Designing a minibinder against ATP synthase subunit epsilon

The target is F0F1 ATP synthase subunit epsilon from Caulobacteraceae: MRLLITTPGAIVADHADITAVRAEDETGEFGVLPHHADLVTALSVSVVGWRHQDGRQGYCAVRGGLLTVSDGCEVAVATREAILGDDLGRLETVVKGRLTSEAEEERQARARAEHLRVQAIRQMIGFLRPQASSGGRDRP

The starting binder: NNMSREELEEILKEFKKEAKELGVESFFVPLQKQIIEIFDEDPDEAEIFLRVLRIMLEKAREKKAQ

The predicted pose of the binder on its target:
Amino acid sequence: MRLLITTPGAIVADHADITAVRAEDETGEFGVLPHHADLVTALSVSVVGWRHQDGRQGYCAVRGGLLTVSDGCEVAVATREAILGDDLGRLETVVKGRLTSEAEEERQARARAEHLRVQAIRQMIGFLRPQASSGGRDRP
Amino acid sequence: NNMSREELEEILKEFKKEAKELGVESFFVPLQKQIIEIFDEDPDEAEIFLRVLRIMLEKAREKKAQ
């Protein structure tokens, strides 16, 4: 399974040996394993975690963004800011502090962008599931 | 930031051409308008959506090649 993490202007992480990804959206924490259904979702200010085939774990703090799953094996994260790290506790402190403060300031300053973002996500979900009812997703 | 409005419009023009070739233009046109409006307020957010659109178009191309 592949994991690609990008910010505007940069590729932050690109791994092809991933066996699991953990992430968080507005409904809570979720996992992605091989053969996962296609998905697009908006990420919280949170830590994305993953496991390599050899058992190593990686972590990346993200300031919102979008996560996609395609072909059951391609996970892509596009985020405003991504901070790689080996220490989950340190990244959670960064999430709780600076990243959350910055996200709140941006939300207050760009309320119209939030509405447009929700509309665009709805269209992307419709593209992945043209016959499905809106909002249906497989959540274990 | 790194991308101008003119660069955004060029990227979207190429995506529209690809979407037409892949038979998915009907989903792309509303997204194009929304992304331009997002860019005027938040260029970084618009780039996030462009990356997701590229992935969606690549997936559509792979399905057609089957």

Nothing here is measured in a lab: every structure and every outcome is a computed prediction.

Q: With E to L at position 47 and F to Q at position 49, is the binder predicted to hold the target more tightly?

A: No; predicted binding is weaker. In the binder's third helix, E47 rests on target P8, and F49 nestles among target L66, R117, A120, I121 and M124. The mutant cannot be placed reliably. Polar glutamine may suit that greasy patch poorly, but either edit could be responsible.

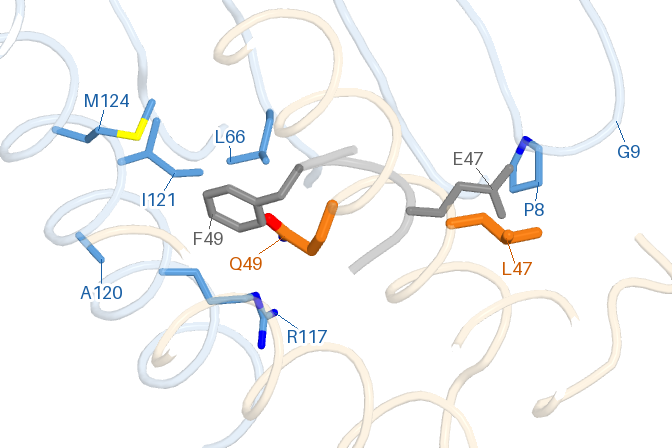
E to L at position 47 and F to Q at position 49 near target P8, L66 and M124, with old side chains gray, new ones orange and target residues blue. Throughout, dashed lines are the polar contacts of just the one model drawn; the text goes by what most predictions agree on, which may be fewer bonds.

Q: Is predicted binding diminished by Q to T at position 34?

A: No, it is about the same. This second-helix residue still touches target Q119 and A120, adding contact with L116 and a hydrogen bond to Q119. Losses at binder E41 may offset those gains. The starting sequence remains the working design.

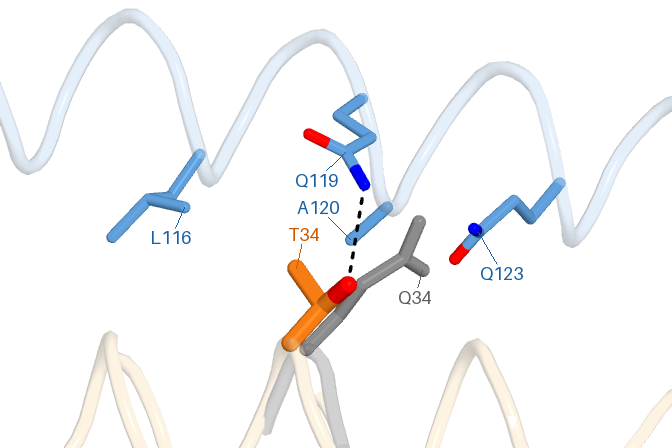
Q to T at position 34, beside target L116, Q119 and A120.

Q: Would I to V at position 38 with E to K at position 47 help or hurt the modelled interaction?

A: Hurt. Binder I38, in the second helix, leans on target L116, and binder E47 on target P8. The mutant's placement is uncertain. Valine offers less packing surface and lysine reverses a charge; either might matter.

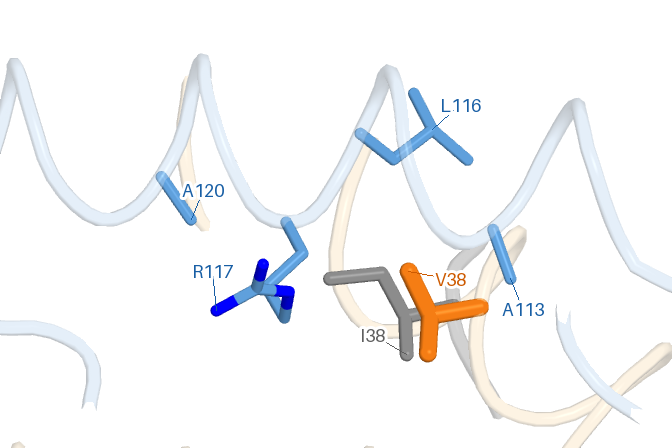
I to V at position 38, near target A113 and L116.

Q: Would you expect E to D at position 62 to destabilise the complex?

A: No, predicted stability is essentially unchanged. Either acid, late in the third helix, sits near target D71, so any repulsion presumably persists. The edit is not kept.

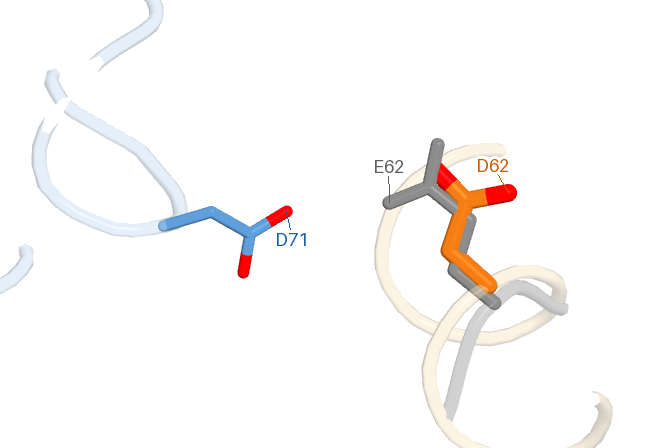
E to D at position 62, beside target D71.

Q: Does Q to L at position 34 with F to M at position 49 tighten predicted binding?

A: Yes, and both edits enter the working design. Binder L34 still meets target Q119 and A120, now with a nonpolar surface. Binder M49 keeps target R117, A120 and M124 but lets go of L66 and I121. The contacts do not explain the gain, and neither edit can claim it alone.

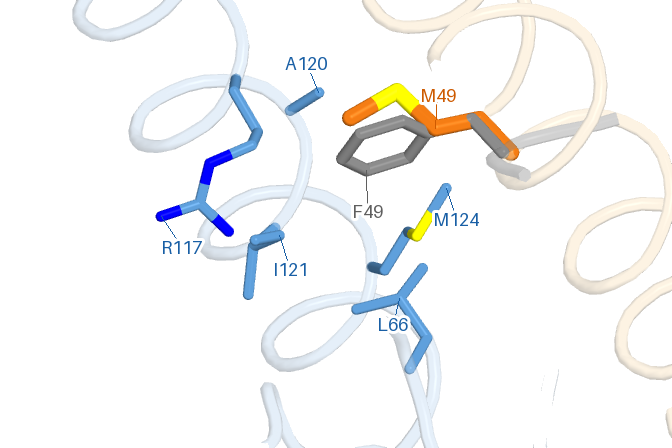
F to M at position 49, among target L66, R117, A120 and M124.

Q: Is computed binding diminished by K to E at position 59?

A: Yes, greatly. Binder K59, in the third helix, forms a salt bridge with target D38. The mutant has no dependable pose, but glutamate would plausibly turn that attraction into repulsion.

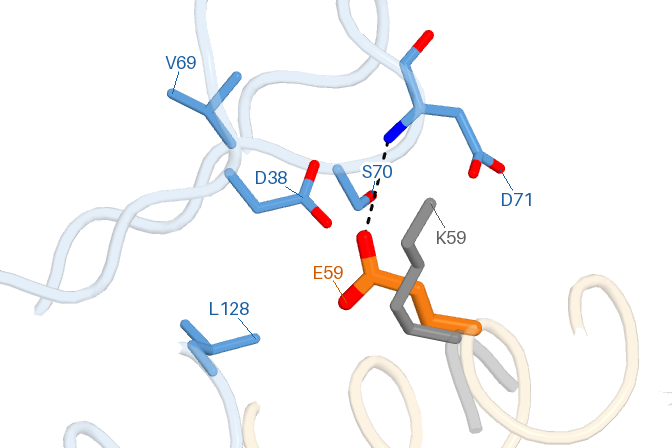
K to E at position 59, near target D38 and D71.

Q: Would N to T at position 1 with R to W at position 51 help or hurt predicted binding?

A: Hurt. The binder's first residue makes no lasting contact either way. Its third-helix R51 only grazes target T6, T7, G9 and A78, whereas tryptophan settles against T6 and A78. That firmer contact leaves the loss unexplained.

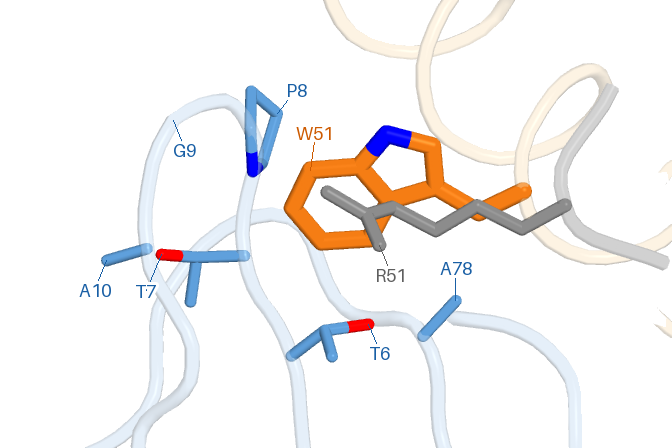
R to W at position 51, near target T6 and A78.

Q: Would you expect L to M at position 31 with E to R at position 62 to destabilise the complex?

A: No, it is predicted to be stabilised, and both edits are kept. Second-helix M31 touches target A120, Q123 and M124, as leucine does. Binder R62 trades a like-charge neighbour, target D71, for a salt bridge with target E74. Better charge pairing is a tempting explanation, though the edits are not separated.

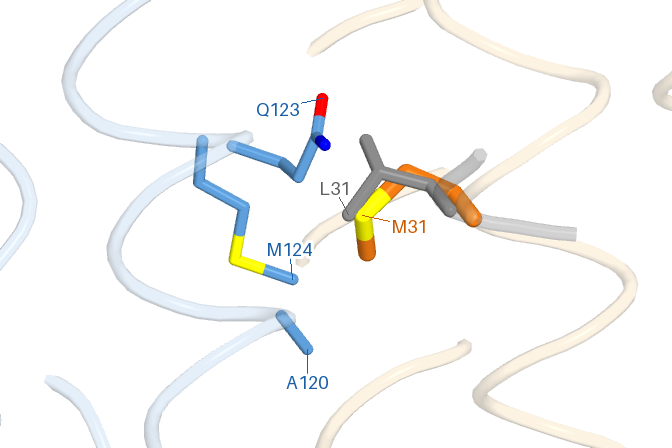
L to M at position 31, beside target A120, Q123 and M124.

Q: With R to I at position 51 and R to E at position 62, is the mutant predicted to bind more tightly than the working design?

A: No; predicted binding is weaker. Isoleucine retains contact with target T6 and A78 but cannot make arginine's hydrogen bond to the T7 backbone. Binder E62 gives up the bridge to target E74 and again faces target D71. Both changes may contribute.

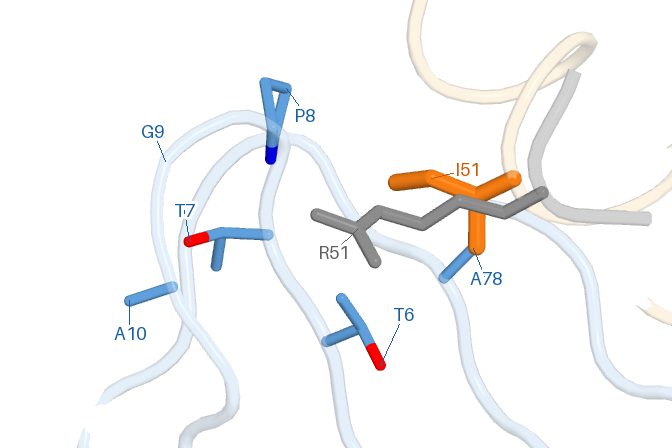
R to I at position 51, near target T6, T7 and A78.

Q: Is modelled binding diminished by F to K at position 27?

A: Yes. Binder F27, in the second helix, spreads across target Q123, M124 and F127; lysine reaches only target F127. Binder M31 also loses target A120. Contacts gained elsewhere apparently cannot replace the ring's broad packing.

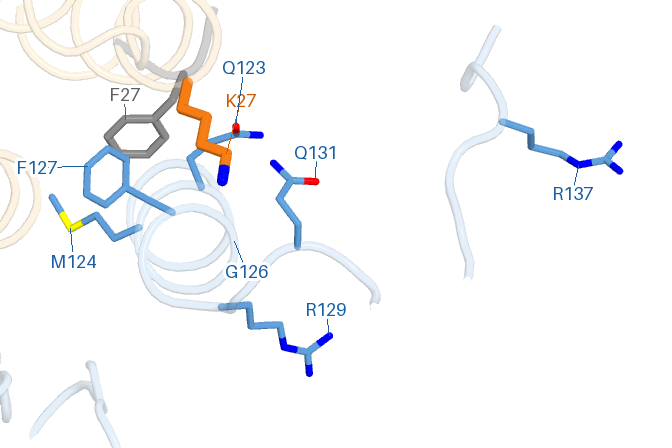
F to K at position 27, near target Q123, M124 and F127.

Q: Would I to M at position 48 with L to K at position 53 help or hurt the computed interaction?

A: Hurt, badly. Third-helix I48 lies against target L66, A78, T79 and R80, while binder L53 has no consistent target partner. With the mutant's pose uncertain, we can only guess: methionine may fit poorly, or lysine may disturb the binder's own fold.

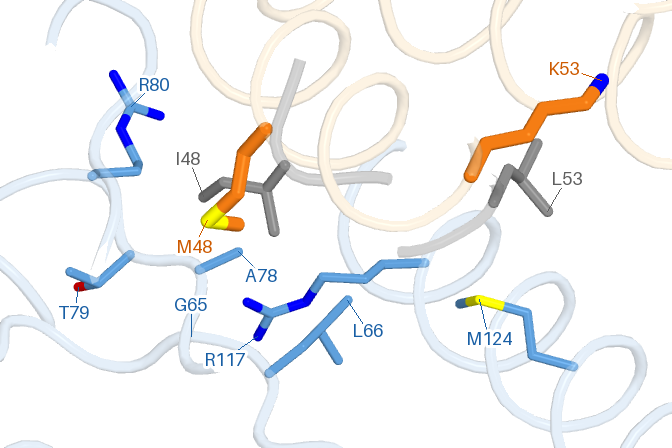
I to M at position 48 and L to K at position 53, with target L66, A78 and R80.

Q: Would you expect I to L at position 38 with K to R at position 59 to destabilise the complex?

A: No, predicted stability rises, and both edits are carried forward. Binder L38 reaches target A113 as well as L116. Binder R59 keeps the bridge to target D38 but loses lysine's to D71. Elsewhere, binder E37 gains target L116 and binder M49 regains target I121, while a hydrogen bond and the bridge to target E74 disappear. Added packing may outweigh the polar losses.

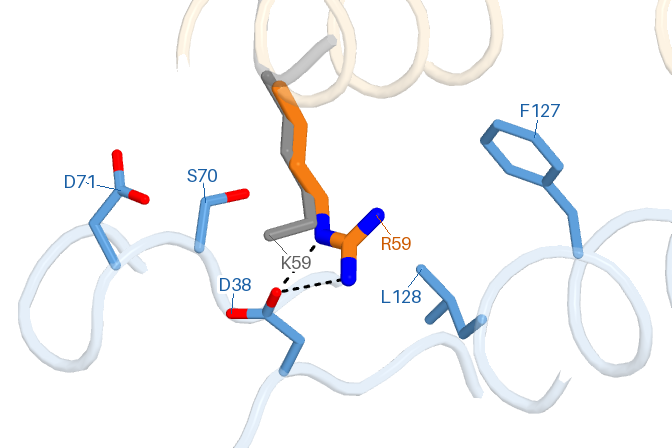
K to R at position 59, near target D38, D71 and L128.

Q: In this working design, does F to K at position 27 tighten predicted binding?

A: No; it weakens again. Lysine once more keeps target F127 and forfeits Q123 and M124, reinforcing the inference that this site prefers a broad nonpolar side chain.

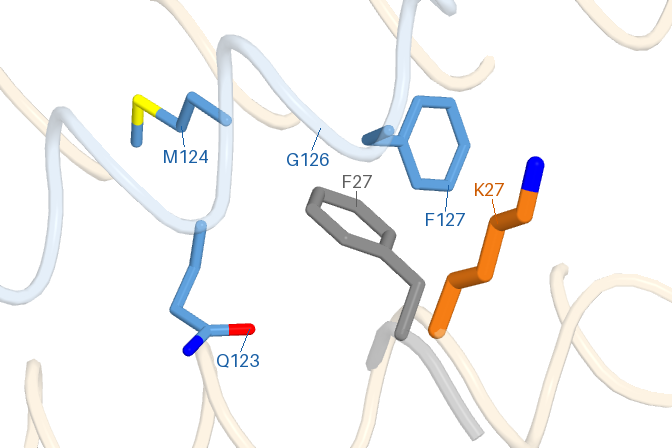
F to K at position 27, beside target Q123, M124 and F127.

Q: Is predicted binding diminished by E to G at position 41 with R to E at position 51?

A: Yes, sharply. Binder E41, ending the second helix, touches target A113 and forms a salt bridge with R112; glycine offers only a backbone hydrogen bond to target R110. Binder E51 loses arginine's hydrogen bond to target T6 and merely brushes the surface. Either loss could be costly.

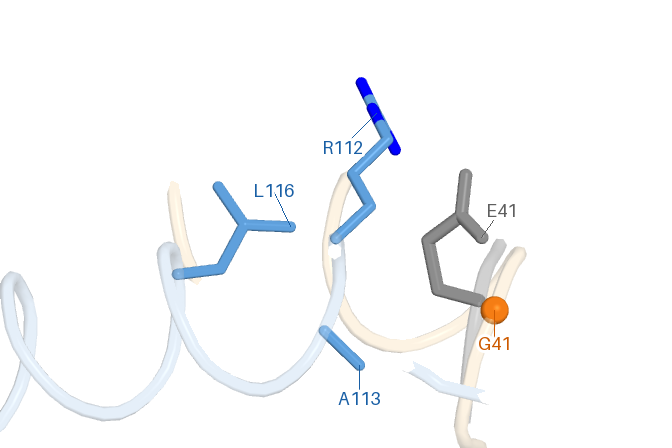
E to G at position 41, near target R112 and A113.

Q: Would E to Y at position 37 help or hurt the modelled interaction?

A: Hurt, considerably. Second-helix E37 pairs with target R112 and rests on target L116. No trustworthy pose emerges for the mutant, but tyrosine's bulk and missing charge are plausible causes.

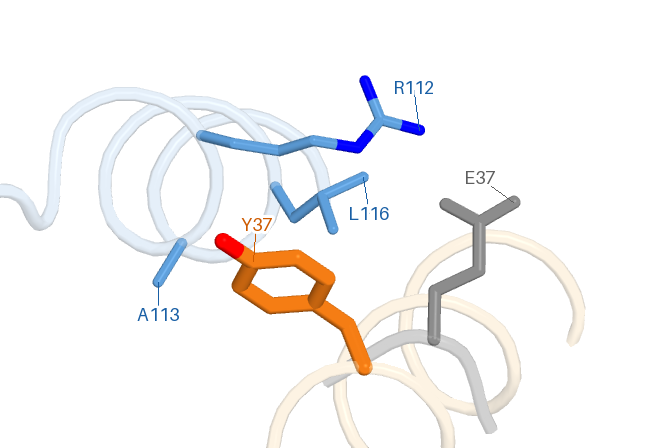
E to Y at position 37, near target R112 and L116.

Q: Would you expect V to G at position 52 to destabilise the complex?

A: No, it is predicted to be far more stable, and the edit is kept. Third-helix V52 presses on target L66, T68 and M124; glycine scarcely reaches L66 and M124, while binder A60 newly meets target F127. Glycine usually costs helix stability, but removing bulk may let this helix seat better. The contacts alone do not explain so large a gain.

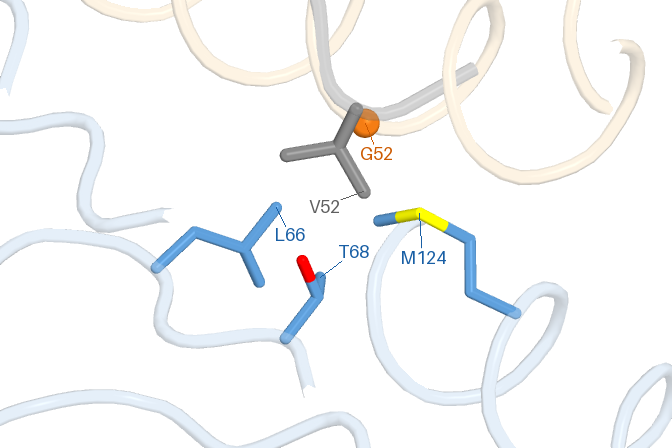
V to G at position 52, near target L66, T68 and M124.

Q: Does M to F at position 56 with E to K at position 58 tighten predicted binding?

A: No; it is far weaker. In the third helix, phenylalanine meets the same target residues as methionine: V40, M124, F127 and L128. Position 58 makes no lasting contact either way. Binder M49 gains target M124, but binder A60 loses target F127. The ring might prop the helix away, though the charge reversal cannot be excluded.

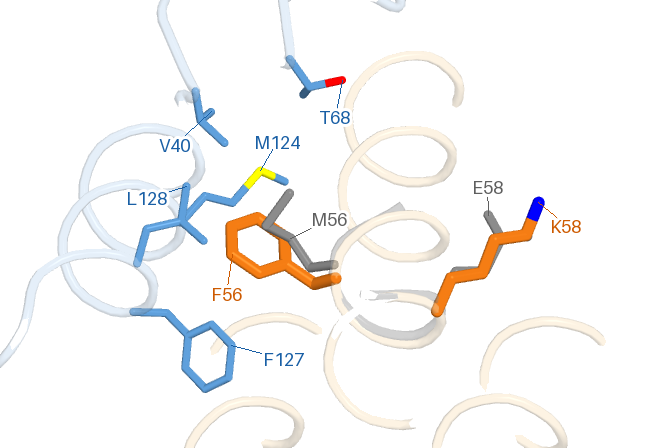
M to F at position 56 and E to K at position 58, with target V40, M124, F127 and L128.

The best design carries L34, M49, M31, R62, L38, R59 and G52, and is predicted to bind far better than the start: NNMSREELEEILKEFKKEAKELGVESFFVPMQKLIIELFDEDPDEAEIMLRGLRIMLERARRKKAQ

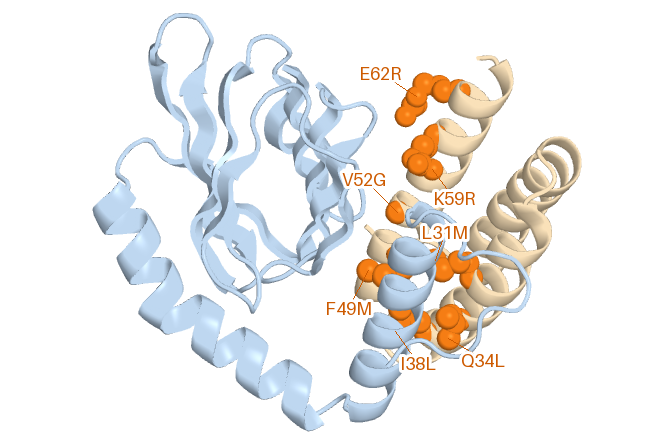
The final complex, with the target pale blue, the binder pale orange and side chains that differ from the start as orange spheres.

What does this target want? The predictions favor nonpolar side chains along the target helix from A113 to L128, supplied by binder F27, M31, L34, L38, M49 and M56, with binder I48 against the target strand at A78 to R80. At binder position 52, they favor glycine over valine.

Around that core, they favor acids at binder positions 37, 41, 42 and 45, near target R80, R110 and R112; positive side chains at binder 59 and 62, facing target D38 and D71; and a hydrogen-bonding arginine at binder 51, by target T6. The clearest things to avoid in the binder are lysine at 27, tyrosine at 37 and glutamate at 59. Apart from these and position 52, the preferences rest mainly on paired edits or modelled contacts and are less certain.